Scientist: The target is an SMI1/KNR4 family protein from Gammaproteobacteria: MIPFGLSPEQFRERYRRDLQRAAPGVIQRLRELLRQPLEEGLRDGEIQLFLGEDGRDAAEAWLYLNGASNRVDASDPRLFPGKALDLALGLGHAPDFDEAYFADGFGGVDLLADTLQAWFAECWWKAGGWAWPIPLWLHVHDGFGDGRGIALTERC

The starting design is a 67-residue minibinder: MKEEIIAFIREQAEKNGVSEAFKEEMISDYLFGIAVAKIEDTEELREMTKEVVRELIAEGAAEEAAQ

Modelled complex:
Amino acid sequence: MIPFGLSPEQFRERYRRDLQRAAPGVIQRLRELLRQPLEEGLRDGEIQLFLGEDGRDAAEAWLYLNGASNRVDASDPRLFPGKALDLALGLGHAPDFDEAYFADGFGGVDLLADTLQAWFAECWWKAGGWAWPIPLWLHVHDGFGDGRGIALTERC
Amino acid sequence: MKEEIIAFIREQAEKNGVSEAFKEEMISDYLFGIAVAKIEDTEELREMTKEVVRELIAEGAAEEAAQ
Repeated sequence: MIPFGLSPEQFRERYRRDLQRAAPGVIQRLRELLRQPLEEGLRDGEIQLFLGEDGRDAAEAWLYLNGASNRVDASDPRLFPGKALDLALGLGHAPDFDEAYFADGFGGVDLLADTLQAWFAECWWKAGGWAWPIPLWLHVHDGFGDGRGIALTERC
Repeated sequence: MKEEIIAFIREQAEKNGVSEAFKEEMISDYLFGIAVAKIEDTEELREMTKEVVRELIAEGAAEEAAQ
């Protein structure tokens, strides 16, 4: 358990340190995704980041693709309009922070959200995602953090 | 790092024969990305980025040749 006493900056850096241990694997998985062909008719996409219960569970990322003829097909591995894909980042649980970090006065959930969002955007860029040919926004679920999206491609 | 990577993109584009449009779009995308990412410039990152550029240009060249 990490005792209460870190500044907001130190709290974010502690979480980032754990995320950085996973970064090589995440970058490699994102490079594999980026090599898959995009089907015709795609208009845009969104990646949503999920912090898990109270920020303690492993974070997840899901890709949602939209286009003119959205469809649902859980068995189809292709990147088609309507696709919802678990990016399966393989992240572990968040650091075991003291509950005090999640009190209203400190705002730990929003700090974790901001840190995760910035870190994922870095991984996306390092994997070559900047060249992806459709608009793609990155958000944290439910507007946690500063509530702003990050444009992952110039097409946004 | 930015100038080094842009020069590398131009070098790879010439070597592989991708279109001028493809090259200029990639440079524009890269400049956008580096402005957003706020990533610390290291030699390791520069080498990783060059590897990505090689892969993207090789894919683009193959795609353009198939058209």

Colleague: Every structure and outcome here is computed, with nothing measured in an assay.

Scientist: True or false: V52I, in the binder's third helix, is predicted to favor binding over the starting design.

Colleague: True. Valine rests against the target's G128, and isoleucine keeps that contact while also reaching A127. Those small residues probably leave room for the extra carbon. The binder's M48 loses touch with the target's K126, but this candidate still comes out ahead and becomes the template, the design that carries the next edit.

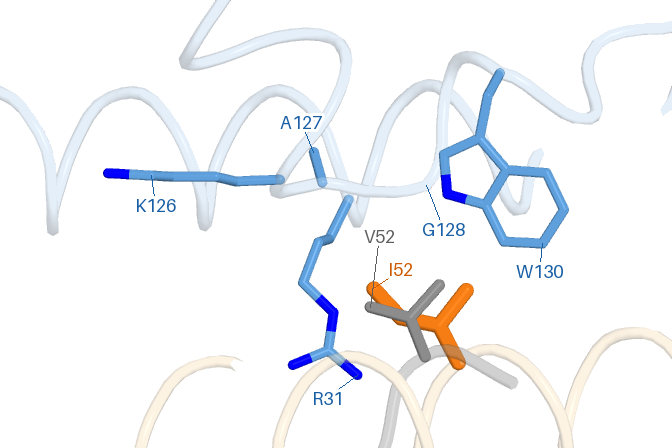
V52I near the target's A127 and G128, with the old side chain in gray, the new one in orange and target residues in blue. These views use one predicted model apiece and draw its polar contacts as dashes; the text follows the consensus of the predictions, so the two can differ.

Scientist: Does the D29Y variant, edited in helix 2, lose predicted affinity?

Colleague: Yes, a great deal. Aspartate lies against the target's W130, forms a salt bridge with R155 and has a backbone hydrogen bond with E154, despite their shared negative charge. With tyrosine, the complex cannot be modelled reliably. Losing the charge or adding a bulky ring could each be responsible. The template keeps D29.

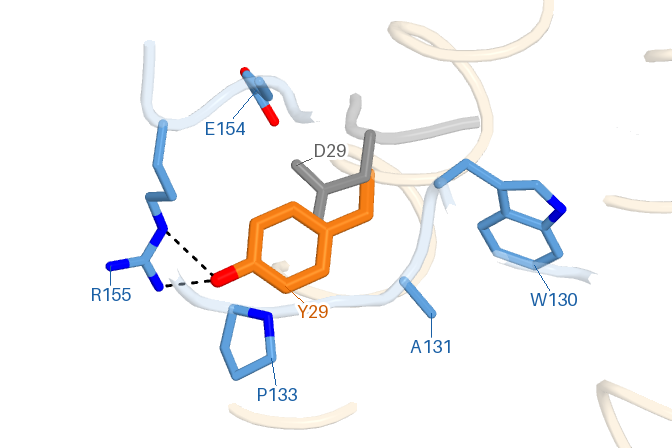
D29Y with the target's W130, E154 and R155.

Scientist: Does L45V, in helix 3, improve modelled recognition of the target?

Colleague: Yes, recognition is predicted to improve. Leucine sits against the target's W125 and K126, whereas the shorter valine only grazes them. The binder's M48 regains its contact with K126, and its G33 loses a backbone hydrogen bond with W125. A smaller side chain may let its neighbors settle better, though the contacts give no clear explanation. V45 joins I52 in the template.

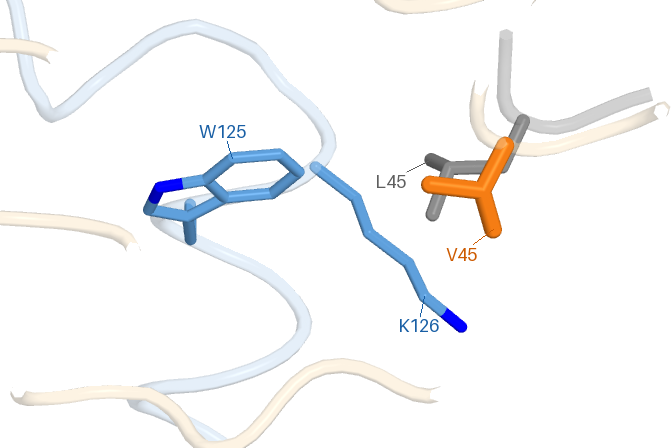
L45V beside the target's W125 and K126.

Scientist: What does I39P, in the loop between helices 2 and 3, do to computed affinity?

Colleague: It raises it. Isoleucine touches the target's E122, W125 and K126, while proline keeps only W125. The backbone hydrogen bond between the binder's D29 and the target's E154 also goes. Those losses don't account for a gain, but proline restricts the backbone and may hold the loop in a useful shape. The template now carries P39, V45 and I52.

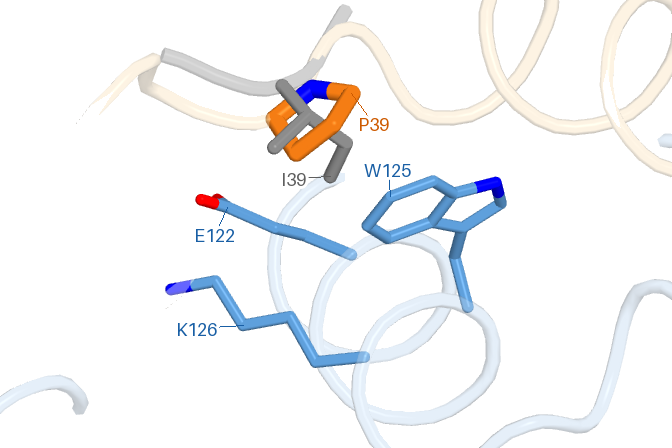
I39P with the target's E122, W125 and K126.

Scientist: Is predicted binding lost with E51Y, in helix 3?

Colleague: Yes, it declines. In the template, this glutamate only brushes the target's R31. Tyrosine skims both R31 and R35 without settling against either. A negative charge probably suits the neighborhood of those arginines even without close contact, so E51 stays.

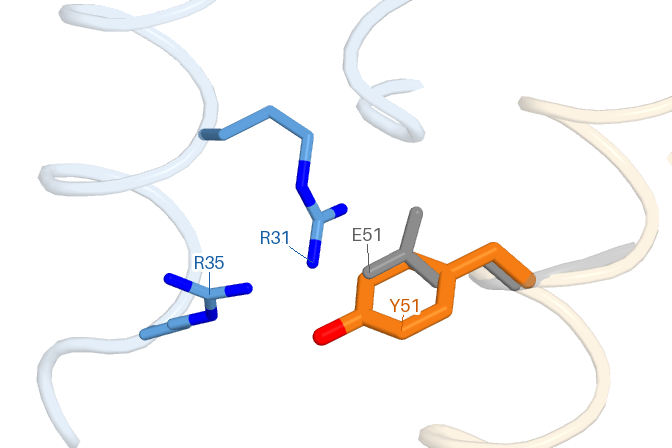
E51Y near the target's R31 and R35.

Scientist: Is V53E, in the same helix, expected to be deleterious to binding?

Colleague: Yes, severely. Valine makes a nonpolar contact with the target's W130, and the glutamate candidate yields no trustworthy bound structure. Burying a carboxylate against a tryptophan ring would mean stripping away its water with little in return, which is a likely reason. V53 is retained.

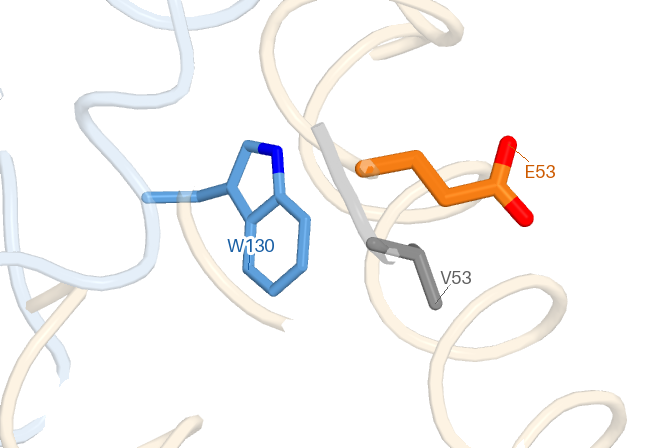
V53E, laid onto the earlier design's pose, beside the target's W130.

Scientist: True or false: relative to the template, V36I in helix 2 would favor binding in the predictions.

Colleague: False; predicted binding is essentially unaffected. Valine and isoleucine both make only glancing contact with the target's I150 and A151. The extra carbon seems to fit without finding any useful new surface, and the template keeps valine.

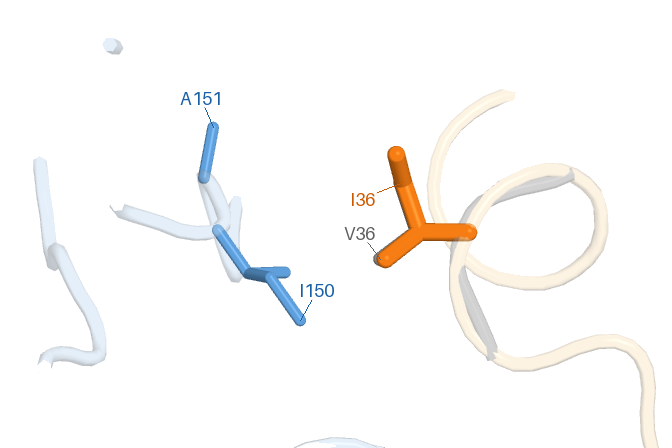
V36I near the target's I150 and A151.

Scientist: Does the A37H variant, one position along, lose modelled affinity?

Colleague: Yes, by a wide margin. Alanine nestles against the target's W125. Histidine touches W125 and also A121, and the binder's D29 recovers its backbone hydrogen bond with E154. However, the binder's F32 comes away from the target's A151, and its L56 from W130 and A131. I infer that the ring is too big for this spot and shifts the binder, spoiling packing elsewhere. A37 stays.

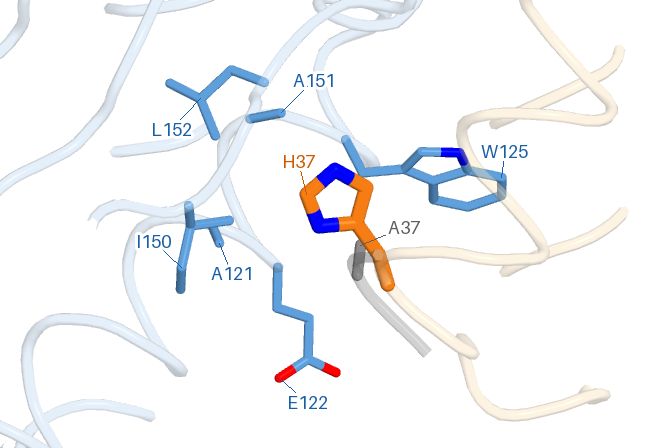
A37H with the target's A121, W125 and A151.

Scientist: Does E40D, in the loop after helix 2, confer better predicted recognition?

Colleague: No, it is about the same. Glutamate forms a salt bridge with the target's K126 while lying near the similarly charged E122. The shorter aspartate loses the bridge and remains near E122. That suggests this particular bridge contributes little, as is common for ion pairs exposed to water. The template is unchanged.

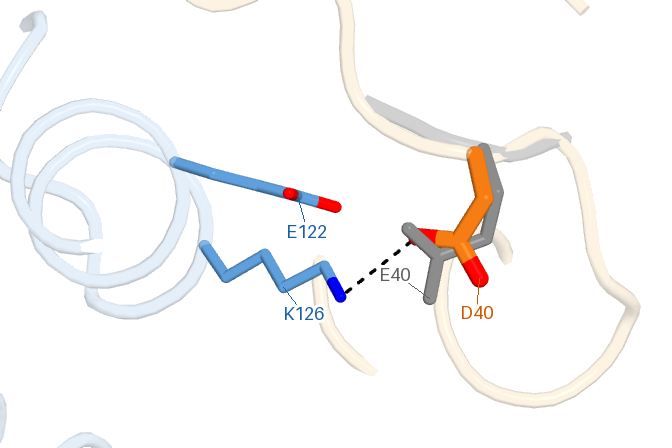
E40D with the target's E122 and K126.

Scientist: What does E55K, in helix 3, do to the binder's expected affinity?

Colleague: It lowers it sharply. Glutamate forms salt bridges with the target's R31 and R35. With lysine, the prediction finds no dependable way to place the binder. The edit removes the arginines' partner and substitutes a positive charge, and either could do the damage. E55 remains.

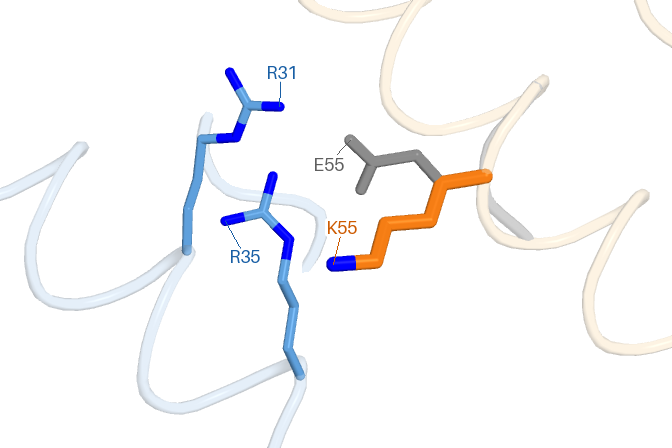
E55K, laid onto the earlier design's pose, with the target's R31 and R35.

Scientist: Is computed binding lost with E55W at that same position?

Colleague: Yes, it falls steeply, and again the bound arrangement is uncertain. Tryptophan can stack against arginine, but it apparently cannot replace the salt bridges to the target's R31 and R35. Since a neutral replacement fares badly as well as a positive one, the simplest shared explanation is the missing carboxylate. The template keeps its glutamate.

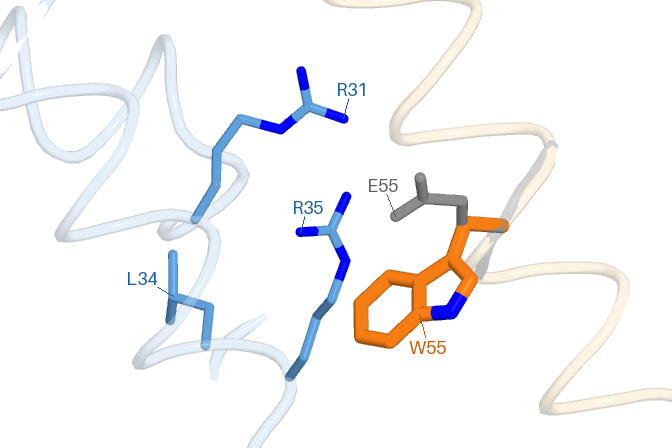
E55W, laid onto the earlier design's pose, with the target's R31, L34 and R35.

Scientist: Is G33Y, in helix 2, predicted to be deleterious?

Colleague: Yes, strongly. Glycine makes only faint contact with the target's W125 and W130, while tyrosine presses against both. The binder's D29, F32 and V36 also pick up the target's A131, L152 and W125, respectively. But binder M26 loses target W130, Y30 loses W125, and F32 loses A151. Glycine probably lets the helix lie close over the tryptophans, and a ring wedged in there rearranges the fit. G33 stays.

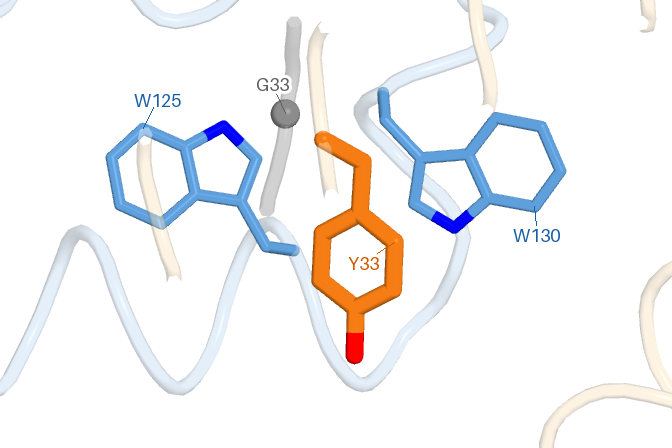
G33Y with the target's W125 and W130.

Scientist: True or false: the predictions have V36H, in helix 2, favoring binding over the template.

Colleague: False; it is predicted to disfavor binding heavily. Valine lightly touches the target's I150 and A151, and histidine grazes only A151, while the backbone hydrogen bond between binder D29 and target E154 returns. Such small changes don't explain so large a drop. Given that isoleucine is tolerated, the site may prefer a branched, nonpolar side chain to a polar ring. V36 is kept.

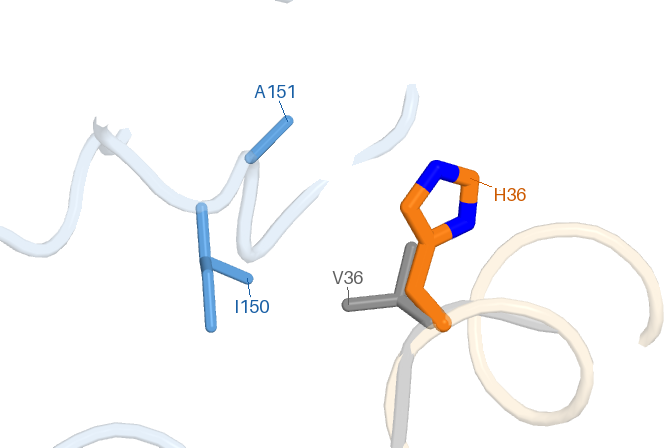
V36H near the target's I150 and A151.

Scientist: Does the F32K variant, also in helix 2, lose computed affinity?

Colleague: Yes, substantially. Phenylalanine lies across the target's A151, T153 and E154. Lysine keeps only E154, and the binder's S28 loses its hydrogen bond to that same residue. A positive charge might look attractive beside a glutamate, but a thin, flexible chain apparently cannot cover this stretch of loop as the flat ring does. The template retains F32.

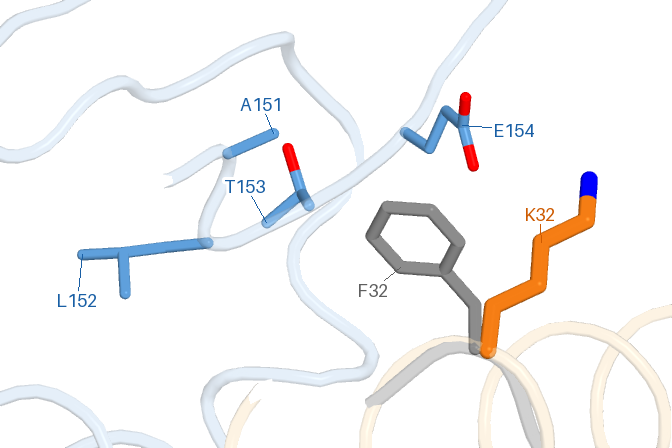
F32K along the target's A151, T153 and E154.

Scientist: Does Y30S, in the same helix, improve predicted recognition?

Colleague: No, it becomes much worse. Tyrosine spans the target's W125 and W130, but serine reaches only W130. The binder's L56 also loses the target's A131. New contacts appear: binder E40 gains a backbone hydrogen bond with target E122, M48 meets I27, and T49 meets W125. They evidently don't compensate, probably because serine leaves a gap where the ring filled the space by the tryptophans. Y30 stays.

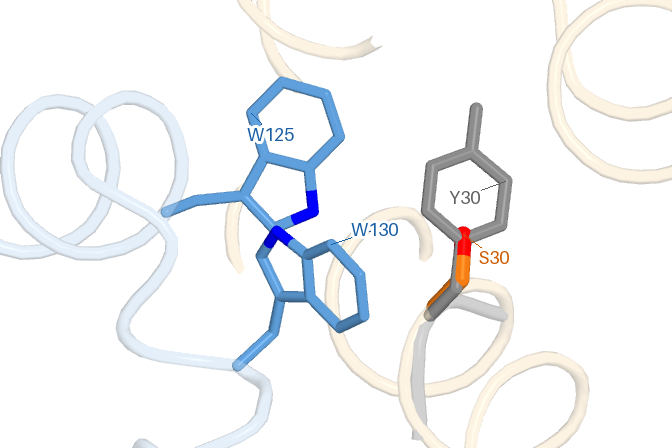
Y30S with the target's W125 and W130.

Scientist: What does F32W, in helix 2, do to modelled affinity?

Colleague: It lowers it, though less drastically than lysine does. Tryptophan touches the same target residues as phenylalanine, A151, T153 and E154, so the contacts alone don't explain the decline. An aromatic ring seems to suit the site, with the smaller one perhaps matching its shape better. The template keeps phenylalanine.

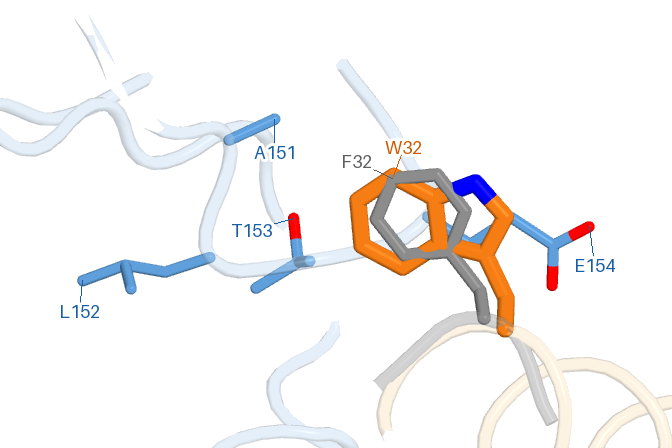
F32W along the target's A151, T153 and E154.

Scientist: Which design comes out best overall?

Colleague: The template carrying V52I, L45V and I39P. It has a confidently modelled interface and far better predicted binding than the starting design. Its sequence is: MKEEIIAFIREQAEKNGVSEAFKEEMISDYLFGIAVAKPEDTEEVREMTKEIVRELIAEGAAEEAAQ

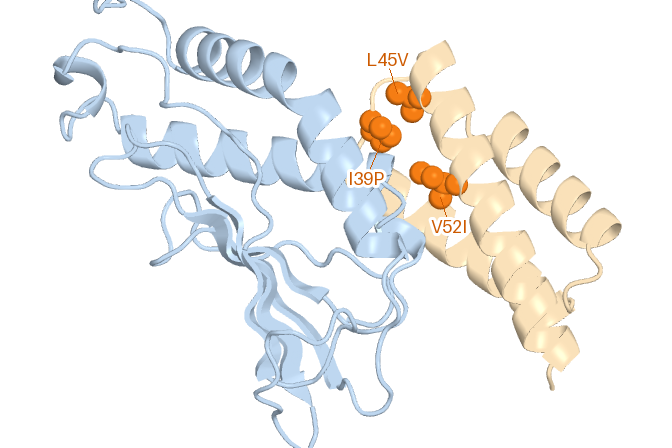
The whole final complex, with the target in pale blue, the binder in pale orange and the side chains that differ from the start as orange spheres.

Scientist: So what does this target want from a binder?

Colleague: The predictions favor a close, largely nonpolar fit around the target's W125 and W130. On the binder, that means an aromatic Y30 spanning both, a hydrophobic V53 against W130, and very small residues at G33 and A37. M26, I34 and L56 also line this patch, though no edit tests them. Isoleucine at 52 covers the target's A127 and G128, while valine at 45 and proline at 39 are preferred beside W125. Along the target's I150 to E154 loop, the binder does best with phenylalanine at 32 and valine or isoleucine at 36.

The predictions also favor acidic binder residues facing the target's arginines: E55 with R31 and R35, E51 nearby, and D29 with R155. Binder position 40 accepts either acid.

They argue against replacing those arginine-facing acids, putting a charge at 32 or 53, shrinking Y30, enlarging F32, or adding rings at 33, 36 or 37. A bigger side chain can gain local contacts and still lower predicted binding, so each one has to suit the fit of the whole interface.